# Reading a nanobody interface on a Prevent-host-death family protein

A lone tryptophan is the most distinctive residue of the site studied here, on a Prevent-host-death family protein. The site mixes hydrophobic and charged side chains on helices with a short loop that ends in two acidic residues.

Target sequence: MTAQRPESLTEPLIPMPVLTPEALRTAVASLTPSRVPAFVQDLVEATTSAQQTQSLAPLRMFVHTWGVFVAIQRRPSRAARLRHLEDVVSAGAEDPTNAIAEIRKIHAEAEAEAGL

The binder is a nanobody (VHH), numbered sequentially along its chain rather than by an antibody scheme.

Starting sequence: QVQLVESGGGLVQAGGSLRLSCAASGFTSSIQIMAWFRRAPGKEREFVAAINLKDGRTYYADSVKGRFTISRDHAKNTVSLQMNSLRPEDTAVYYCAAIELVEVAGFLAVKNEYWGQGTRVTVSA

This is the structural model for those sequences.
Amino acid sequence: MTAQRPESLTEPLIPMPVLTPEALRTAVASLTPSRVPAFVQDLVEATTSAQQTQSLAPLRMFVHTWGVFVAIQRRPSRAARLRHLEDVVSAGAEDPTNAIAEIRKIHAEAEAEAGL
Amino acid sequence: QVQLVESGGGLVQAGGSLRLSCAASGFTSSIQIMAWFRRAPGKEREFVAAINLKDGRTYYADSVKGRFTISRDHAKNTVSLQMNSLRPEDTAVYYCAAIELVEVAGFLAVKNEYWGQGTRVTVSA
Repeated sequence: MTAQRPESLTEPLIPMPVLTPEALRTAVASLTPSRVPAFVQDLVEATTSAQQTQSLAPLRMFVHTWGVFVAIQRRPSRAARLRHLEDVVSAGAEDPTNAIAEIRKIHAEAEAEAGL
Repeated sequence: QVQLVESGGGLVQAGGSLRLSCAASGFTSSIQIMAWFRRAPGKEREFVAAINLKDGRTYYADSVKGRFTISRDHAKNTVSLQMNSLRPEDTAVYYCAAIELVEVAGFLAVKNEYWGQGTRVTVSA
């Protein structure tokens, strides 16, 4: 039996990847393979929009979105906390403004970790 | 652009009532929470009341439960705070806030928070 470690000592599950579609897809496939179809769909939409608008902005938005996703998902305790806060907001069992403030903080931390 | 303007503040004697209004312009359907906060002299801003605009559910700080009522106008662009049985400790600048929520890659995210400039409420003994 391996020595049990606190959850925080086993996070992150993977290092934060470089922010390319290829590296992000590999990370999504490793962390949450069920989200790979959504990743691919978003990439197709971003490239189509970039072509139509003659701008890289849709691709930057795509990278930002999935970079934040990976930064959150690679830390299961953060992901679980965020899911709980989402339930608080939708269920209304307590002050939703405190939950919203913490959601904002989690996203800001994830952006910082992704270099965004 | 969303802008929030509070009104209805003033001077009132203890035991009296005031009704605050928060008028929003540029409102979008992604604004899902509206709330009132207050800041008393020398104190930090504190939560007063909130309303979920999708289902009408309301929330109150313990200090105001039973005395304050948050409600949404029929126009859906105005939120009001009815303040009854006012006490000197309710003296504060009251701020309206609106919170825009979106989904980002399957996670709830705060898109924007909007704040008004505040309206002063003074409750004399």

All structures and binding effects described here are computed, and none is measured. Each variant carries one substitution in the binder and is compared with the reference, meaning the best design up to that point. The starting design is the first reference.

## 1. I99L

Binder Ile99, in CDR3, rests against target Ile100. Variant I99L leads to a large loss of predicted affinity. It has no reliable modelled placement, so its contacts cannot be read. Leucine and isoleucine have the same volume and differ in branching, which suggests that hydrophobicity alone is insufficient here and that shape matters.

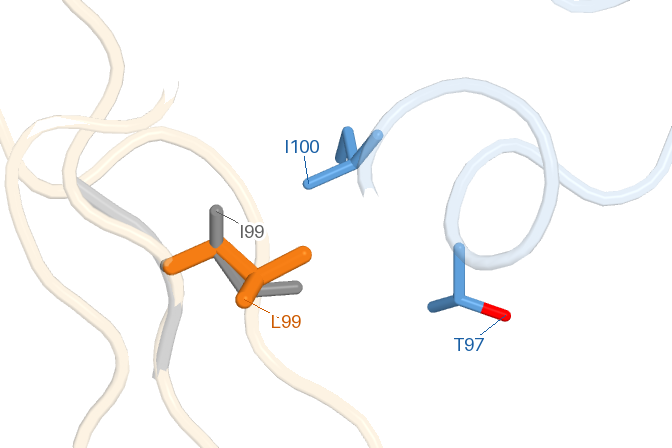
I99L laid onto the reference pose, with the old side chain in gray, the new one in orange, and target Thr97 and Ile100 in blue. Dashes in these pictures mark polar contacts in a single prediction; the description keeps to bonds found in a majority of the models.

## 2. N112D

Binder Asn112, in CDR3, only grazes target Arg104. N112D is predicted to be roughly binding-neutral, and the reference stays. An aspartate could in principle pair with the arginine, but Asp112 makes no persistent target contact, which probably explains why the added charge brings no benefit.

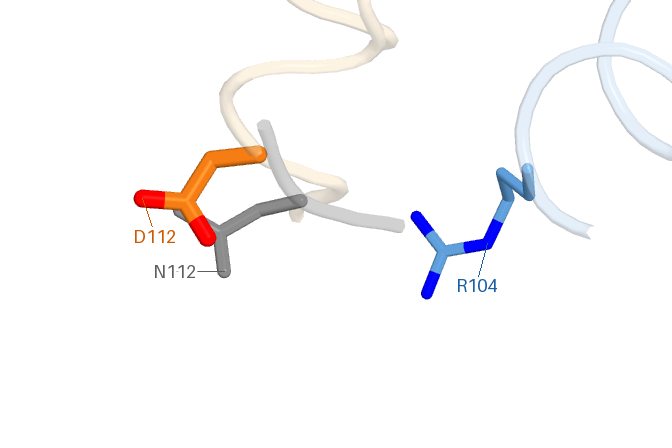
N112D shown with target Arg104.

## 3. V110I

Binder Val110, in CDR3, lies against target Ile100 and Arg104. With V110I, the modelled association with the target seems to deteriorate sharply. No dependable pose emerges. The two target residues are one helical turn apart, and the space beside them may be too tight for an extra carbon.

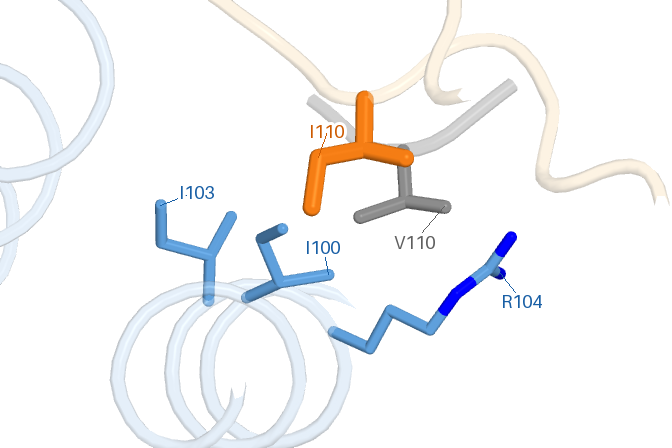
V110I shown with target Ile100, Ile103 and Arg104.

## 4. L108H

Binder Leu108, in CDR3, packs against target Glu86 and Val89, while its backbone hydrogen-bonds to target Glu86 and His107. The L108H variant shows much poorer predicted binding. Its placement is uncertain, but a polar imidazole is probably a poor replacement for aliphatic packing, and any shift could also strain the backbone hydrogen bonds.

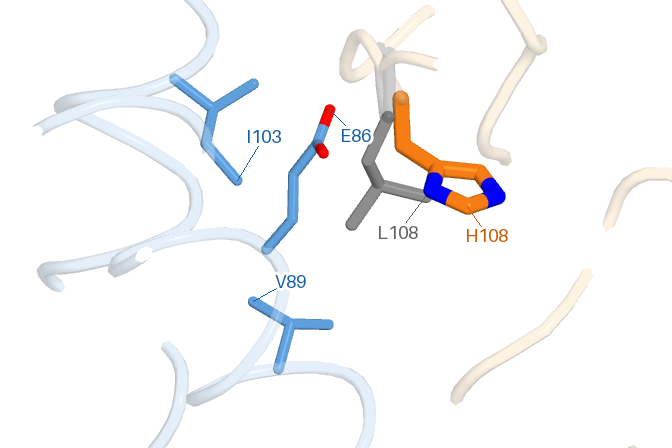
L108H shown with target Glu86, Val89 and Ile103.

## 5. A35K

Binder Ala35, in CDR1, makes marginal contact with target Thr97. Relative to the reference, the A35K variant is expected to reduce binding. The complex is too uncertain to assign contacts. Lysine is long and charged, and a position this close to the target may offer it neither room nor enough water.

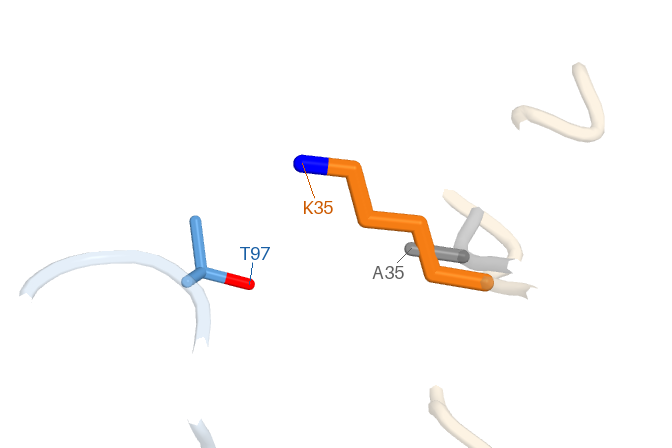
A35K shown with target Thr97.

## 6. F107G

Binder Phe107, in CDR3, sits among target Phe69, Ile72, Gln73 and Leu82. Introducing F107G is predicted to lower binding greatly. The variant finds no well-defined position on the target. Removing the side chain presumably leaves this largely hydrophobic patch uncovered, and glycine may also loosen the loop.

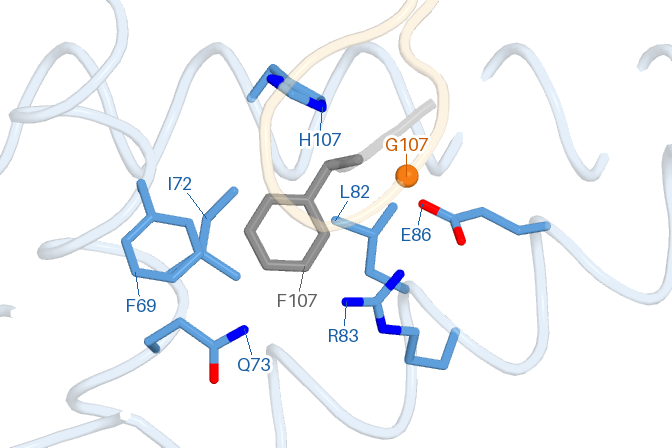
F107G laid onto the reference pose, with target residues including Phe69, Ile72, Gln73 and Leu82.

## 7. R57F

Binder Arg57, in CDR2, brushes target Ser90 and Ala91, where a helix gives way to the loop. Variant R57F brings a large drop in predicted affinity, with no trustworthy pose. Such light contacts do not explain so big an effect. One possibility is that the loop backbone suits a flexible hydrogen-bond donor better than a phenyl ring.

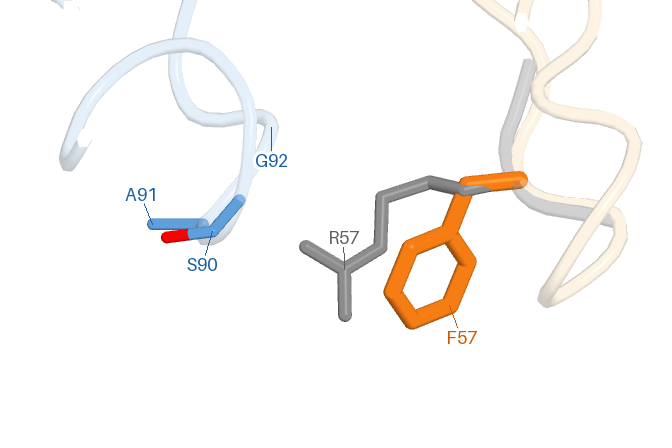
R57F laid onto the reference pose, with target Ser90, Ala91 and Gly92.

## 8. L101V

Binder Leu101, in CDR3, just reaches target Val89 and Ile100. L101V is a large loss for computed binding, and the new contacts cannot be established. Valine is shorter and branches closer to the backbone, so it may fall short of these hydrophobic residues or alter the shape of CDR3.

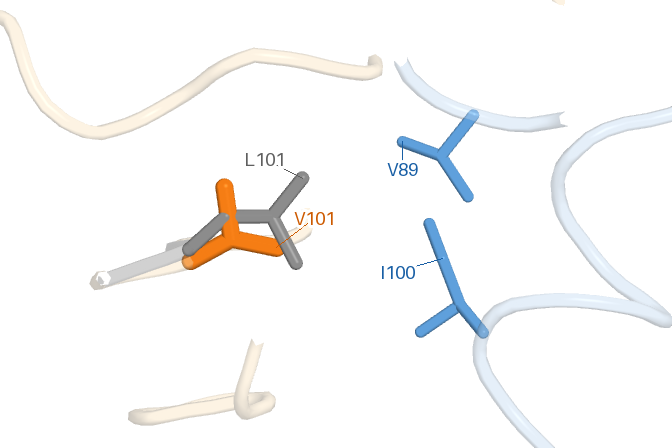
L101V shown with target Val89 and Ile100.

## 9. A35E

Binder Ala35, at the edge of contact with target Thr97, now becomes glutamate. With A35E, the predicted association seems to deteriorate, and the binding geometry is unresolved. Since lysine and glutamate both do worse, the sign of the charge is unlikely to be the issue. Added bulk, or the cost of burying either charge, would fit both results.

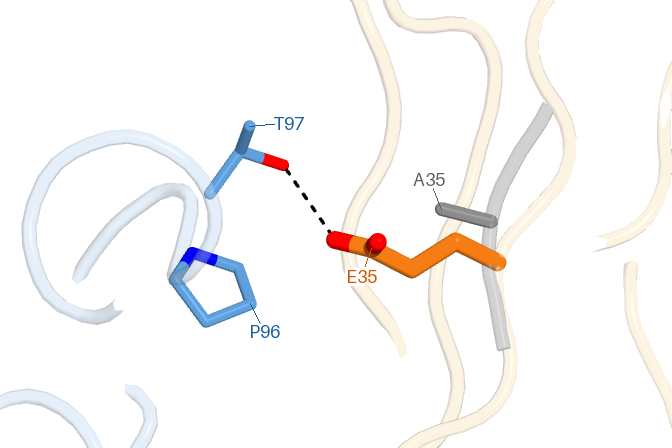
A35E shown with target Pro96 and Thr97.

## 10. Y59D

Binder Tyr59, in CDR2, lies over Gly92 of the target loop. The Y59D variant shows far poorer modelled binding and has no convincing placement. Glycine leaves the backbone accessible to a flat ring, and aspartate probably forfeits that packing. Its charge may also be repelled by nearby target Glu94 and Asp95.

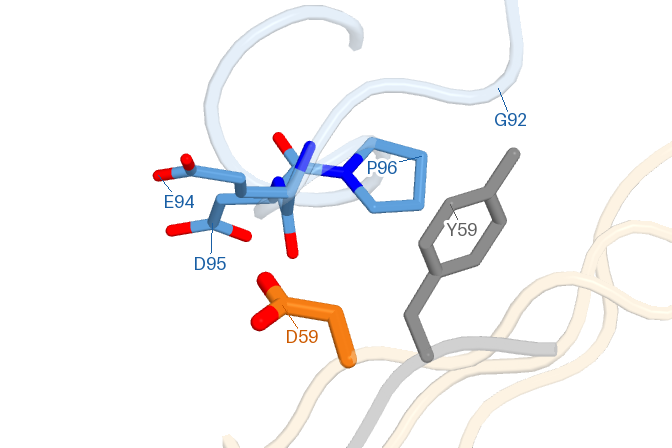
Y59D shown with target Gly92, Glu94, Asp95 and Pro96.

## 11. A105Y

Binder Ala105, in CDR3, touches target Phe69 and forms a hydrogen bond through its backbone with target Arg35. The predicted effect of A105Y, relative to the reference, is to reduce binding severely. No reliable complex is available to inspect. A backbone held this close to the target likely leaves room for a methyl group but too little for a phenol ring.

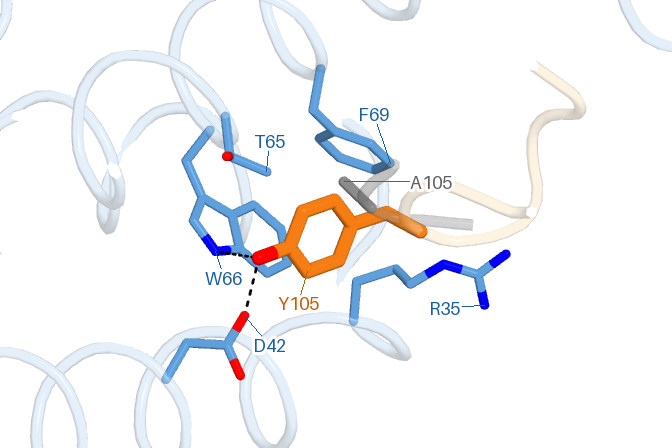
A105Y shown with target Arg35, Asp42, Thr65, Trp66 and Phe69.

## 12. I99R

Binder Ile99, the packing partner of target Ile100, is replaced by arginine. Introducing I99R is expected to lower binding steeply. Where the arginine would lie is unclear, but pressing a charged group against a hydrophobic side chain would cost hydration with little in return.

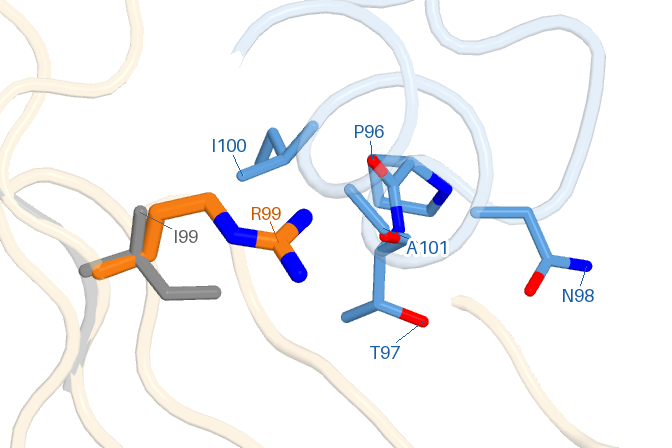
I99R laid onto the reference pose, with target residues including Pro96, Thr97 and Ile100.

## 13. V110F

Binder Val110, which contacts target Ile100 and Arg104, now becomes phenylalanine. Variant V110F gives a large loss of predicted affinity and no settled pose. Isoleucine and phenylalanine both keep the position hydrophobic while enlarging it, so a size limit is the simplest reading.

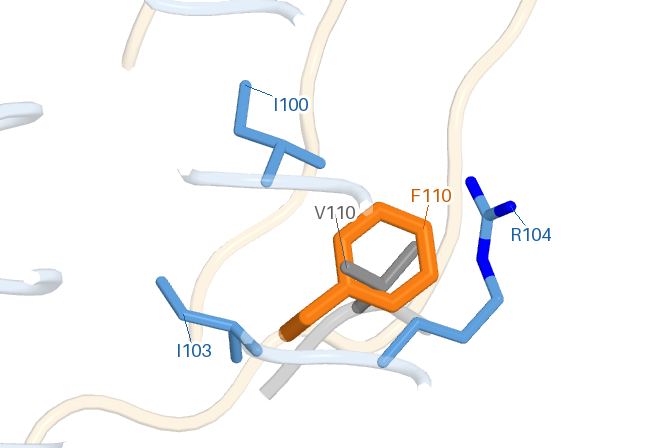
V110F shown with target Ile100, Ile103 and Arg104.

## 14. F107L

Binder Phe107, on the patch formed by target Phe69, Ile72, Gln73 and Leu82, is replaced by leucine. F107L is a large gain for predicted binding, and this variant becomes the reference.

Leu107 keeps the contacts with the hydrophobic Phe69, Ile72 and Leu82 and drops the one with the polar Gln73. Elsewhere, binder Val110 gains packing against target Ile103. A smaller, more adaptable side chain may let CDR3 seat better. Together with the glycine result, this suggests that the patch needs to be filled, and that leucine matches its shape better than a ring does.

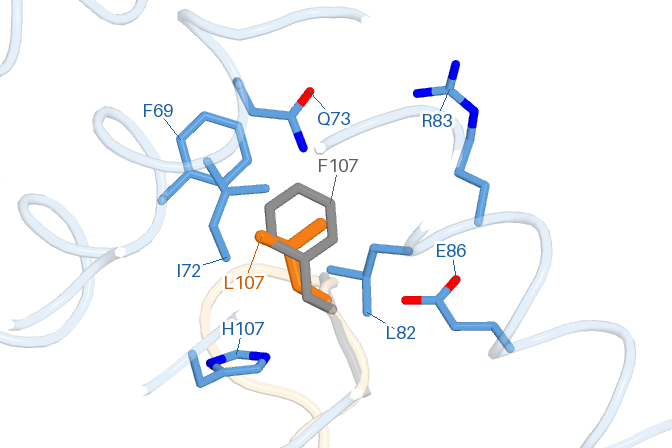
F107L shown with target residues including Phe69, Ile72, Gln73 and Leu82.

## 15. D55T

Binder Asp55, in CDR2, lightly touches target Ser90. With D55T added to F107L, the modelled association seems to improve, and both substitutions are carried forward.

Thr55 still only skims Ser90, and the contact changes lie elsewhere. Binder Asn52 gains a hydrogen bond to the backbone of target Val89, and binder Tyr59 gains packing against target Asp95. Meanwhile, packing is lost between binder Val110 and target Ile103, and between binder Glu113 and target Arg104. Removing a negative charge may help CDR2 settle near the acidic loop, although these mixed changes leave the cause open.

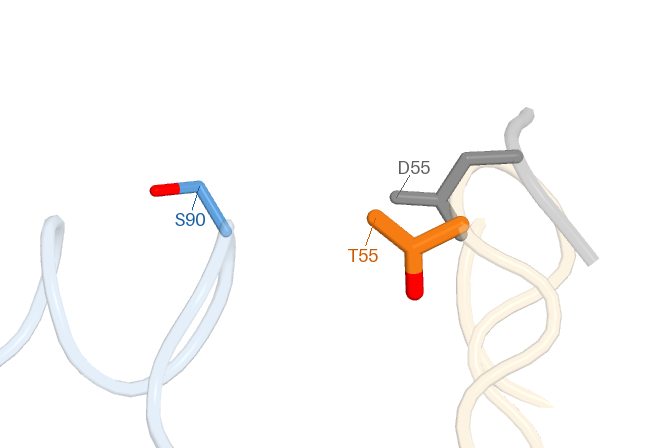
D55T shown with target Ser90.

## 16. I99Y

Binder Ile99, still against target Ile100, becomes tyrosine. The I99Y variant shows better predicted binding and becomes the reference.

Tyr99 keeps the Ile100 contact and also reaches target Thr97, while binder Leu101 now packs against target Ile100. The broad, uncharged ring may span this turn of helix in a way that leucine and arginine cannot. Those two were tried in the starting design, however, so the comparison is not exact.

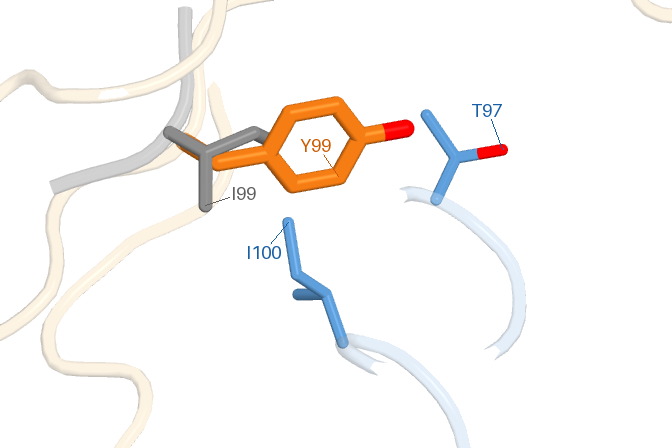
I99Y shown with target Thr97 and Ile100.

## The resulting design

The best design overall is D55T/I99Y/F107L. Its predicted binding is far better than that of the start, and its interface is modelled with confidence.

Final sequence: QVQLVESGGGLVQAGGSLRLSCAASGFTSSIQIMAWFRRAPGKEREFVAAINLKTGRTYYADSVKGRFTISRDHAKNTVSLQMNSLRPEDTAVYYCAAYELVEVAGLLAVKNEYWGQGTRVTVSA

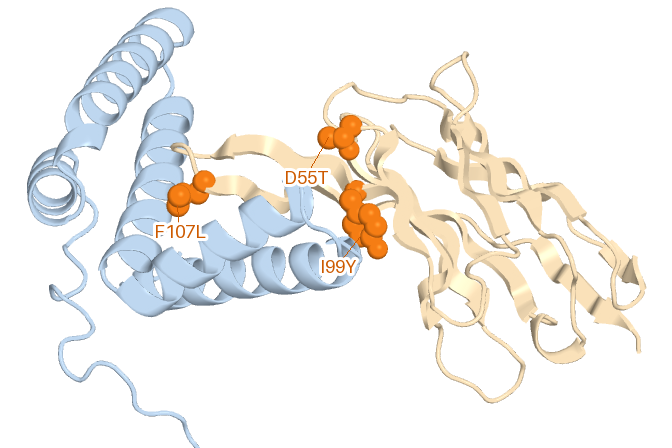
The whole final complex, with the target in pale blue, the binder in pale orange, and the D55T/I99Y/F107L side chains as orange spheres.

## What this target wants from a binder

The predictions favor a closely fitted, largely hydrophobic CDR3 against the target helices. Binder position 107 does best with leucine, covering target Phe69, Ile72 and Leu82. Binder Tyr99, Leu101 and Val110 gather around target Ile100, and the small Ala105 fits against target Trp66 and Phe69. Binder Leu108 combines aliphatic packing with backbone hydrogen bonds to target Glu86 and His107. Further polar links join the backbone of binder Ala105 to target Arg35, and binder Glu113 to target Arg104 in a salt bridge.

At the target loop, the predictions favor tyrosine at binder position 59 and arginine at 57, both hydrogen-bonded to the backbone of target Gly92 in the final model, with a neutral threonine nearby at 55. Binder Ile33, Phe37 and Phe47 add packing where the loop enters the next helix, though no variant tests them.

The predictions argue against extra bulk at binder positions 105 and 110, long charged residues at 35 and 99, histidine at 108, aspartate at 59, phenylalanine at 57 and glycine at 107. Even conservative substitutions need care, since I99L, L101V and V110I each carry a large predicted cost. On this surface, the shape of a side chain appears to matter as much as its chemical class.